Side-chain swaps in a minibinder against a Dyadobacter DinB-like protein

The starting design is a 74-residue minibinder with two helices, set against a DinB-like domain-containing protein from Dyadobacter. All structures and binding outcomes here are computed, and none is measured.

Target sequence: MDRTQLLDALDQTERDFSTLLAAFQPAQVNVVPFEGSWTAGQVAEHILMAESGIPETLLGSTTETQRPVGQYVPVIESIFLDFSAKYEAPEFIIPSDGPHNQQELLEAFTAERAEIRRIAAEEDLSLTCTDFEFPQIALLTRWEWLQFVLCHSIRHTRQLRNIFEKVTAQEEAL

Starting binder: SPMSAEFRLYQAIMRMLIRLRRRMRRIEKRIEDLRENGGGEADEEIIAILREMLKALRKRYRELSKIIEKYLFQ

In silico complex, binder last:
């Protein structure tokens, strides 16, 4: 993957998540689809939380990278793109109770992605970000942090789609 | 309107982790400098104090990092 492919992936993952979130009726955003599940609003808040710190980390202190620039991309992919039961067993649920406002979440997500995209287009992605260590992995390069943004949002877009299908099925049964 | 209290707490913890990391790097650099000065005449008492400070900061960093880990690995 090169910079152009990265920018296209950022655009695609942004579109996929926001189009899906916008497809919910506003009241559905706060419906619990089944016992133990997050709502659509909680999923959106979670992505926004995780991505909100990325611009500061990317634009903070950096150093020359002393390893392959994408060395930890396979680890990041294995964590977030493995859809086995790994994330079902020991999950912690920390999102706020809501109620969440669909339009506010969409606007905040789009604004955050615009800032991330600008950084991805303009900065040296080979540098190592030294202000924050990805827990249990390493100090990541800008490239690796952007791969986290992609993988994390792909995972949660899949989760959001599952929620949408269940909420829609519940309304049809009524 | 404003982000949730939990969202703001997350951002505050992230800023604290960044500040802690920068502070730990400054202390590590100071220990390294003291060890290199005077061809091995390190002030071992000062280094011991800095190591205790670093140990306390690393513990706080790990505790806060576990909170962020819950968000990042979801």

The binder's first helix runs from the target's Met49 across Phe132 to Asp131, where it forms salt bridges. The second helix ends against the target's Ile79, Phe134 and Pro135, and the terminal residue reaches Trp38 and His46. Each round starts from the best design so far, and every swap is in the binder.

1. Glu69Asn brings a predicted loss in binding. Glu69, on helix 2, rests against the target's Pro135 and Gln136 and hydrogen-bonds to Gln136. Asparagine is shorter and uncharged, so it may not sustain that bond, but the variant cannot be placed reliably enough to tell. Glu69 stays.

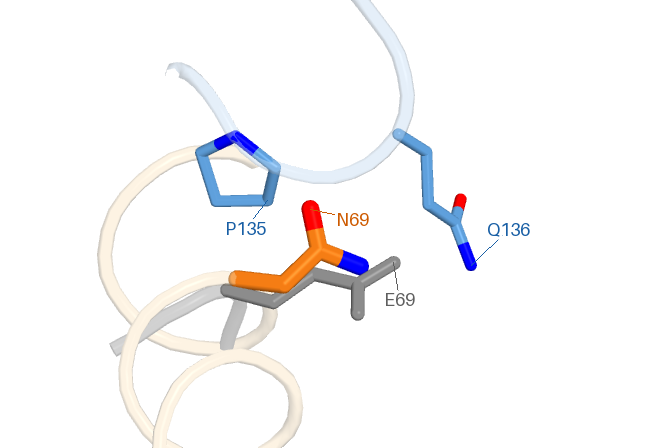
Glu69Asn near the target's Pro135 and Gln136, with the old side chain gray, the new one orange and target residues blue. Dashes in these pictures mark polar contacts in a single prediction; the description keeps to bonds found in a majority of the models.

2. Glu6Pro helps binding in the model and is carried forward. Both side chains lie against the target's Ser96. Elsewhere, the binder's Leu9 picks up target Ile93 and its Phe73 picks up Phe80, while its Ile68 leaves Phe132. Proline often suits the start of a helix, so it may help by settling the backbone here.

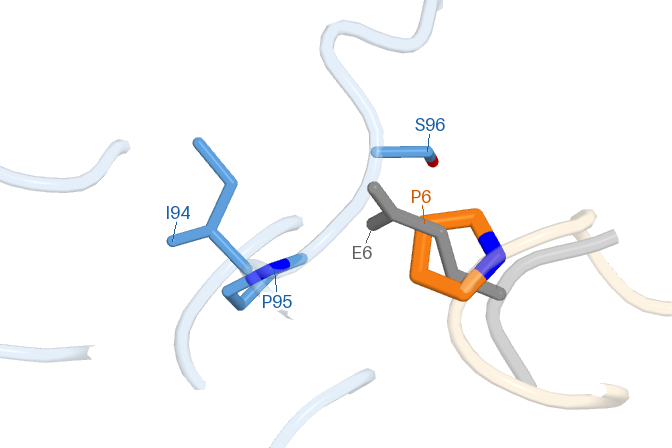
Glu6Pro beside the target's Ile94, Pro95 and Ser96.

3. Relative to the best design so far, Met14Phe makes a better predicted binder and is kept. Met14, midway along helix 1, touches the target's Phe132, and phenylalanine also reaches Gly53. Glycine leaves room on a helix surface, which the ring plausibly fills while keeping an aromatic neighbor.

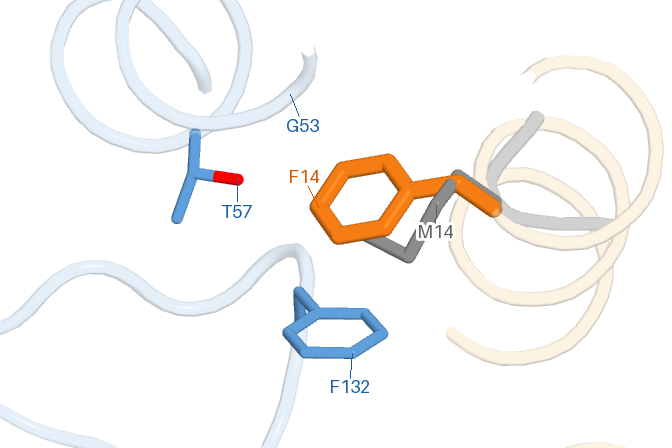
Met14Phe with the target's Gly53, Thr57 and Phe132.

4. With Tyr61Phe, predicted affinity falls. Tyr61, on helix 2, hydrogen-bonds to the backbone of the target's Glu133. Phenylalanine lacks the hydroxyl and makes no lasting contact. The binder's Arg25 gains a bond to target Ser61, but that apparently does not compensate, and tyrosine stays.

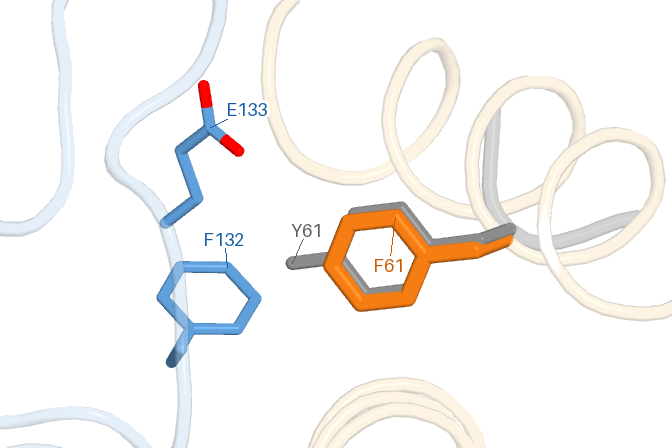
Tyr61Phe next to the target's Phe132 and Glu133.

5. Arg25His makes essentially no difference to computed binding. Arg25, on helix 1, hydrogen-bonds to the target's Thr130 and forms a salt bridge with Asp131, whereas the shorter histidine holds neither. These polar contacts may be worth little once competition from water is allowed for. The swap is not adopted.

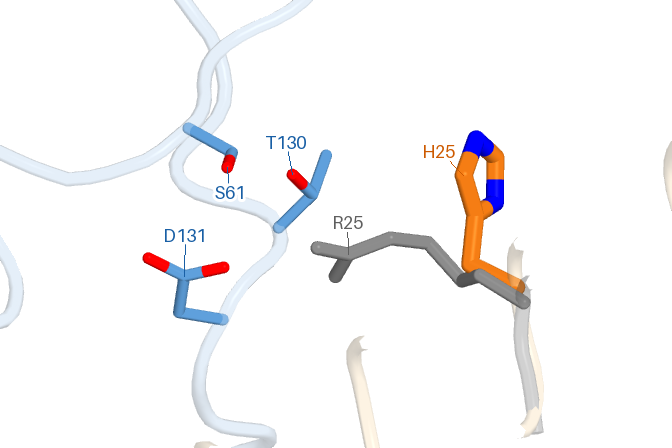
Arg25His with the target's Ser61, Thr130 and Asp131.

6. Phe7Leu is predicted to hurt binding. Phe7, early in helix 1, covers the target's Leu48, Met49 and Ser52. Leucine retains only Met49, although the binder's Gln11 now touches Ser52. The patch seems to need a broad side chain as well as a hydrophobic one, so Phe7 remains.

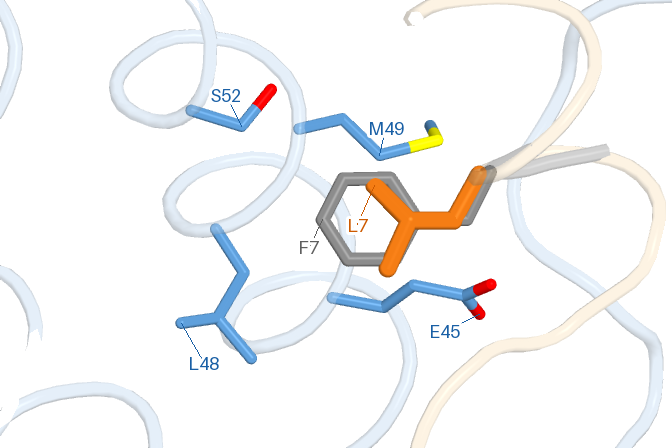
Phe7Leu against the target's Glu45, Leu48, Met49 and Ser52.

7. Pro2Val + Tyr71Phe gives a stronger binder in the prediction, and both swaps go forward. In the N-terminal loop, valine meets the target's Glu104, where proline had no steady partner. On helix 2, Phe71 keeps the tyrosine's packing against target His46, Met49 and Ile93 and adds Ala50, though the backbone bond to His46 goes. Dropping a hydroxyl may suit this largely nonpolar site, but the credit cannot be divided between the swaps.

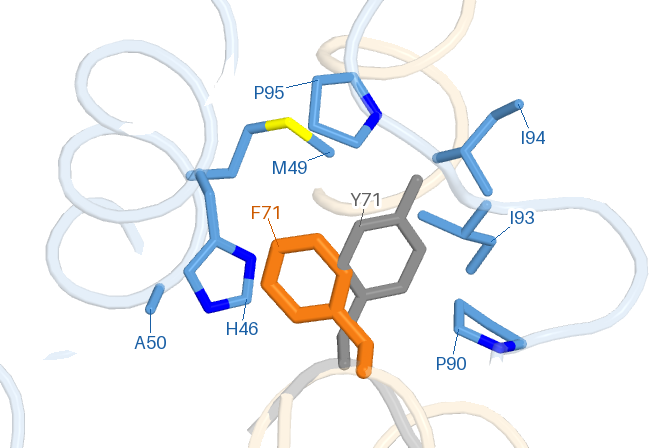
Tyr71Phe among the target's His46, Met49, Ala50 and Ile93.

8. Predicted affinity improves with Glu63Pro, which is also kept. Neither residue at this helix 2 position has a steady target contact. At a distance, the binder's Ser1 gains a hydrogen bond to target Glu104, while its Val2 and Arg21 lose contacts. None of that clearly explains the gain. Proline usually disrupts the middle of a helix, so I would not generalize from this one.

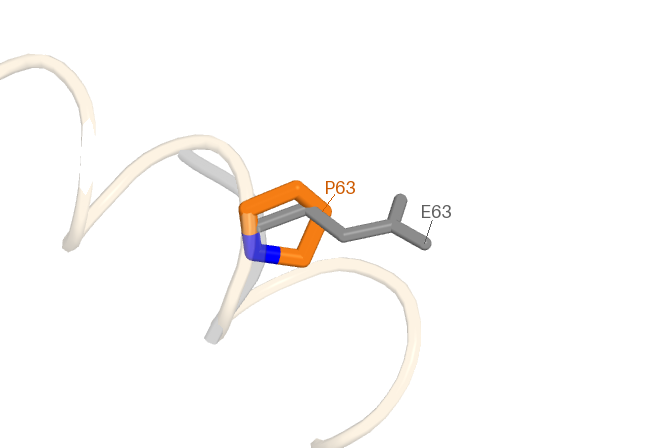
Glu63Pro, with no target residue close enough to be drawn.

9. Arg25His, tried on this newer design, leaves modelled binding about level. Arg25 now merely leans on the target's Thr130, and histidine does the same. Together with round 5, this suggests that position 25 contributes little. Arginine stays.

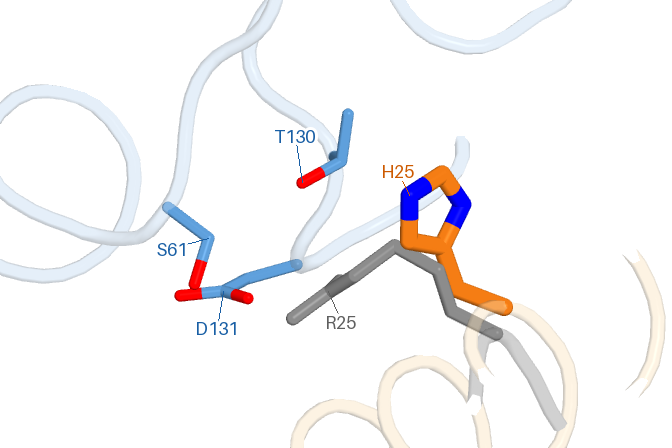
Arg25His in the updated design, near the target's Ser61, Thr130 and Asp131.

10. Glu69Leu + Leu72Ile hurts computed binding, and neither swap is kept. Leu69 still lies against the target's Pro135 and Gln136 but cannot make the glutamate's hydrogen bond. Further along helix 2, Ile72 trades target Ala50 for Phe80, Phe148 and a backbone bond to His152. A need for glutamate at 69 would fit round 1, but isoleucine's branching could also strain the helix, so the cause is unresolved.

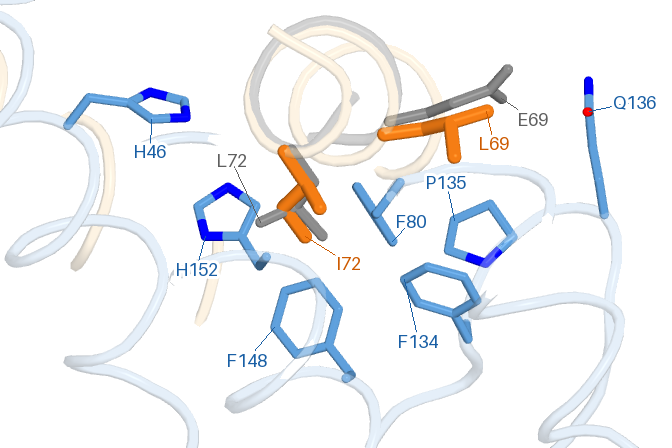
Glu69Leu + Leu72Ile with the target's Phe80, Pro135, Gln136, Phe148 and His152.

11. Against the best design so far, Tyr10Met + Leu72Lys makes a far poorer predicted binder and is dropped. Tyr10, on helix 1, spans the target's Met49, Ala50 and Ile93, and Leu72 also touches Ala50. The model finds no convincing placement for the variant. Losing a broad ring or putting a charge in nonpolar surroundings could each be costly, and this round does not separate them.

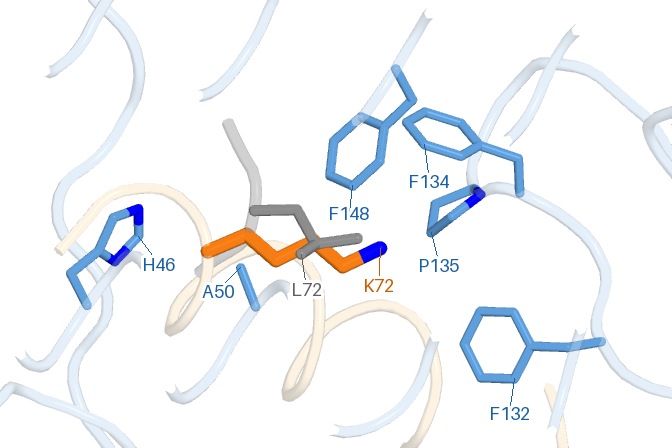
Leu72Lys laid onto the earlier design's pose, near the target's His46, Ala50, Phe132, Phe134 and Phe148.

12. Predicted affinity is roughly retained with Ile18Val. Ile18, on helix 1, touches the target's Glu56, Asp131 and Phe132, and the smaller valine gives up only Glu56. The extra carbon appears to add little, but with nothing gained, Ile18 stays.

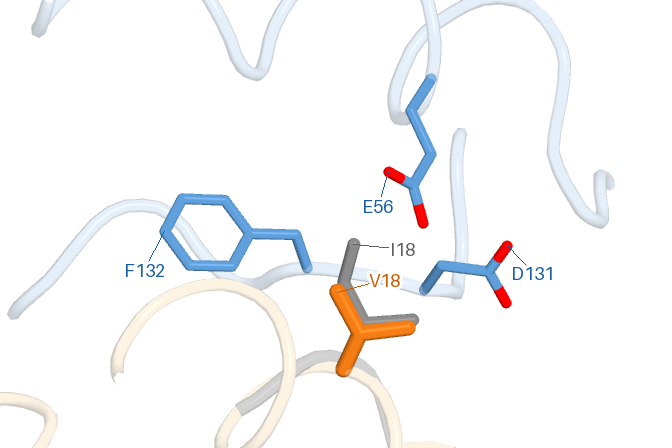
Ile18Val beside the target's Glu56, Asp131 and Phe132.

13. Phe73His means a loss in modelled binding. At the end of helix 2, Phe73 nestles among the target's Ile79, Phe80, Tyr87 and Phe134. Histidine keeps only Ile79, and the binder's Glu69 loses its bond to target Gln136. A smaller, polar ring is probably a poor match for this aromatic pocket, so Phe73 is retained.

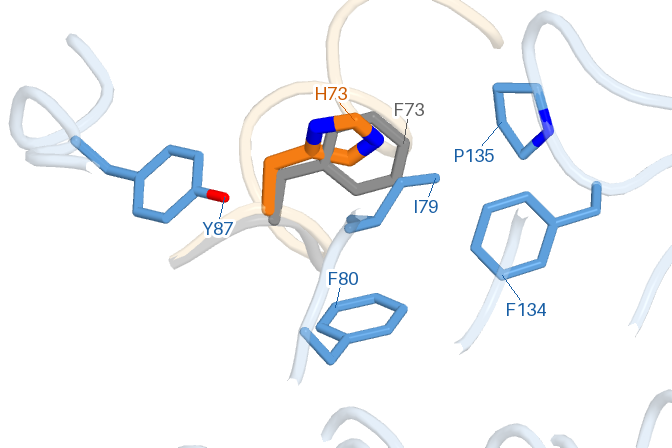
Phe73His among the target's Ile79, Phe80, Tyr87 and Phe134.

14. Gln74Ile is calculated to weaken binding. The terminal Gln74 packs against the target's Trp38, His46 and Pro90 and hydrogen-bonds to the backbone of Glu88. Isoleucine keeps Trp38 and His46, touches Glu88 and Ala89, and bonds through its own backbone to Arg155 and His156. The lost Glu88 bond may matter, although contacts shift too widely to be sure. Gln74 stays.

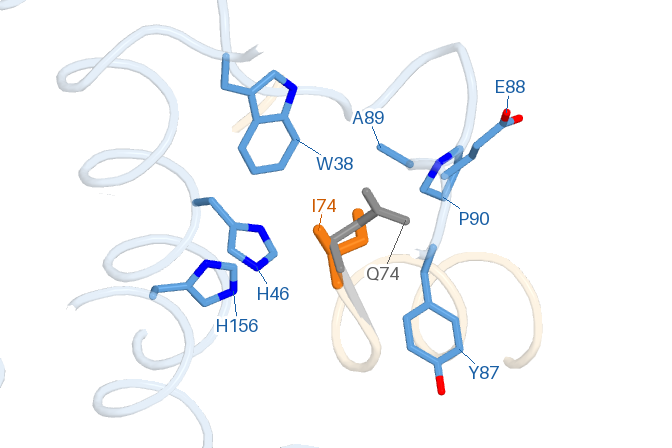
Gln74Ile with the target's Trp38, His46, Glu88, Ala89, Pro90 and His156.

15. Arg21Gly yields a weaker predicted binder and is not adopted. Arg21, on helix 1, lies against the target's Asp131, while glycine only grazes Thr130 and Asp131. The binder's Ile18 also loses target Phe132. Glycine removes both bulk and positive charge beside an acidic residue and tends to loosen helices, any of which could contribute.

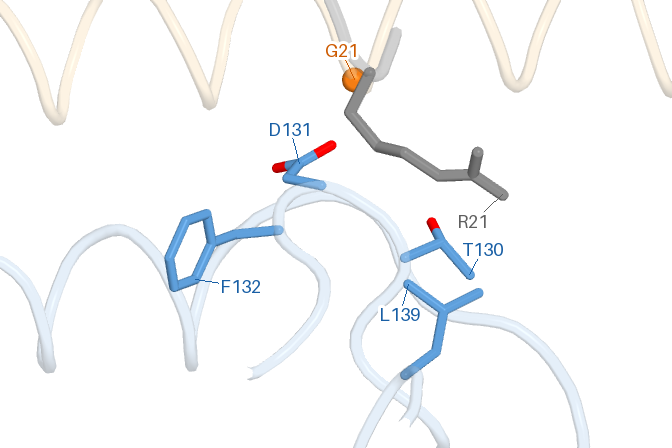
Arg21Gly near the target's Thr130, Asp131, Phe132 and Leu139.

The overall best is the round 8 design, carrying Pro2Val + Glu6Pro + Met14Phe + Glu63Pro + Tyr71Phe. It is predicted to bind far better than the start, and its interface is modelled with confidence.

Final binder: SVMSAPFRLYQAIFRMLIRLRRRMRRIEKRIEDLRENGGGEADEEIIAILREMLKALRKRYRPLSKIIEKFLFQ

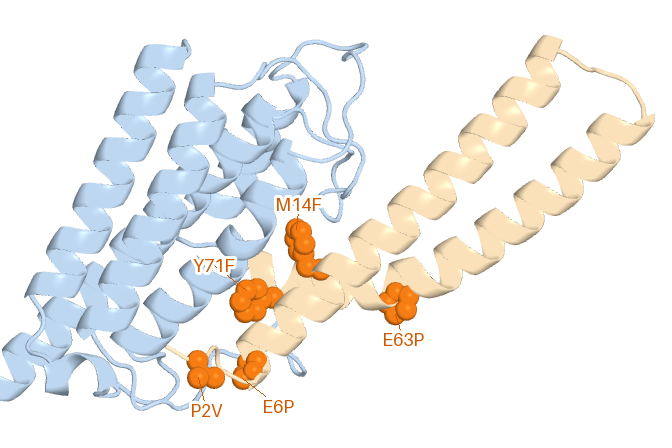
The final complex, with the target pale blue, the binder pale orange and side chains that differ from the start as orange spheres.

So what does this target want? The predictions favor large hydrophobic rings at binder positions 7, 14 and 73: Phe7 over the target's Leu48 and Met49, Phe14 by Gly53 and Phe132, and Phe73 in the pocket around Phe80 and Phe134. The binder's Tyr10, Phe71 and Leu72 cluster at target Ala50, though they were only tested in paired swaps.

Around that core, the predictions favor keeping the binder's Tyr61 hydroxyl, Glu69 facing target Gln136, Gln74 by Glu88, and Arg21 against Asp131. They also favor proline at 6 and, for unclear reasons, at 63. Position 18 tolerates valine, and 25 tolerates histidine. They argue against a smaller side chain at 7, a polar ring at 73, glycine at 21 and, more tentatively, a charge at 72.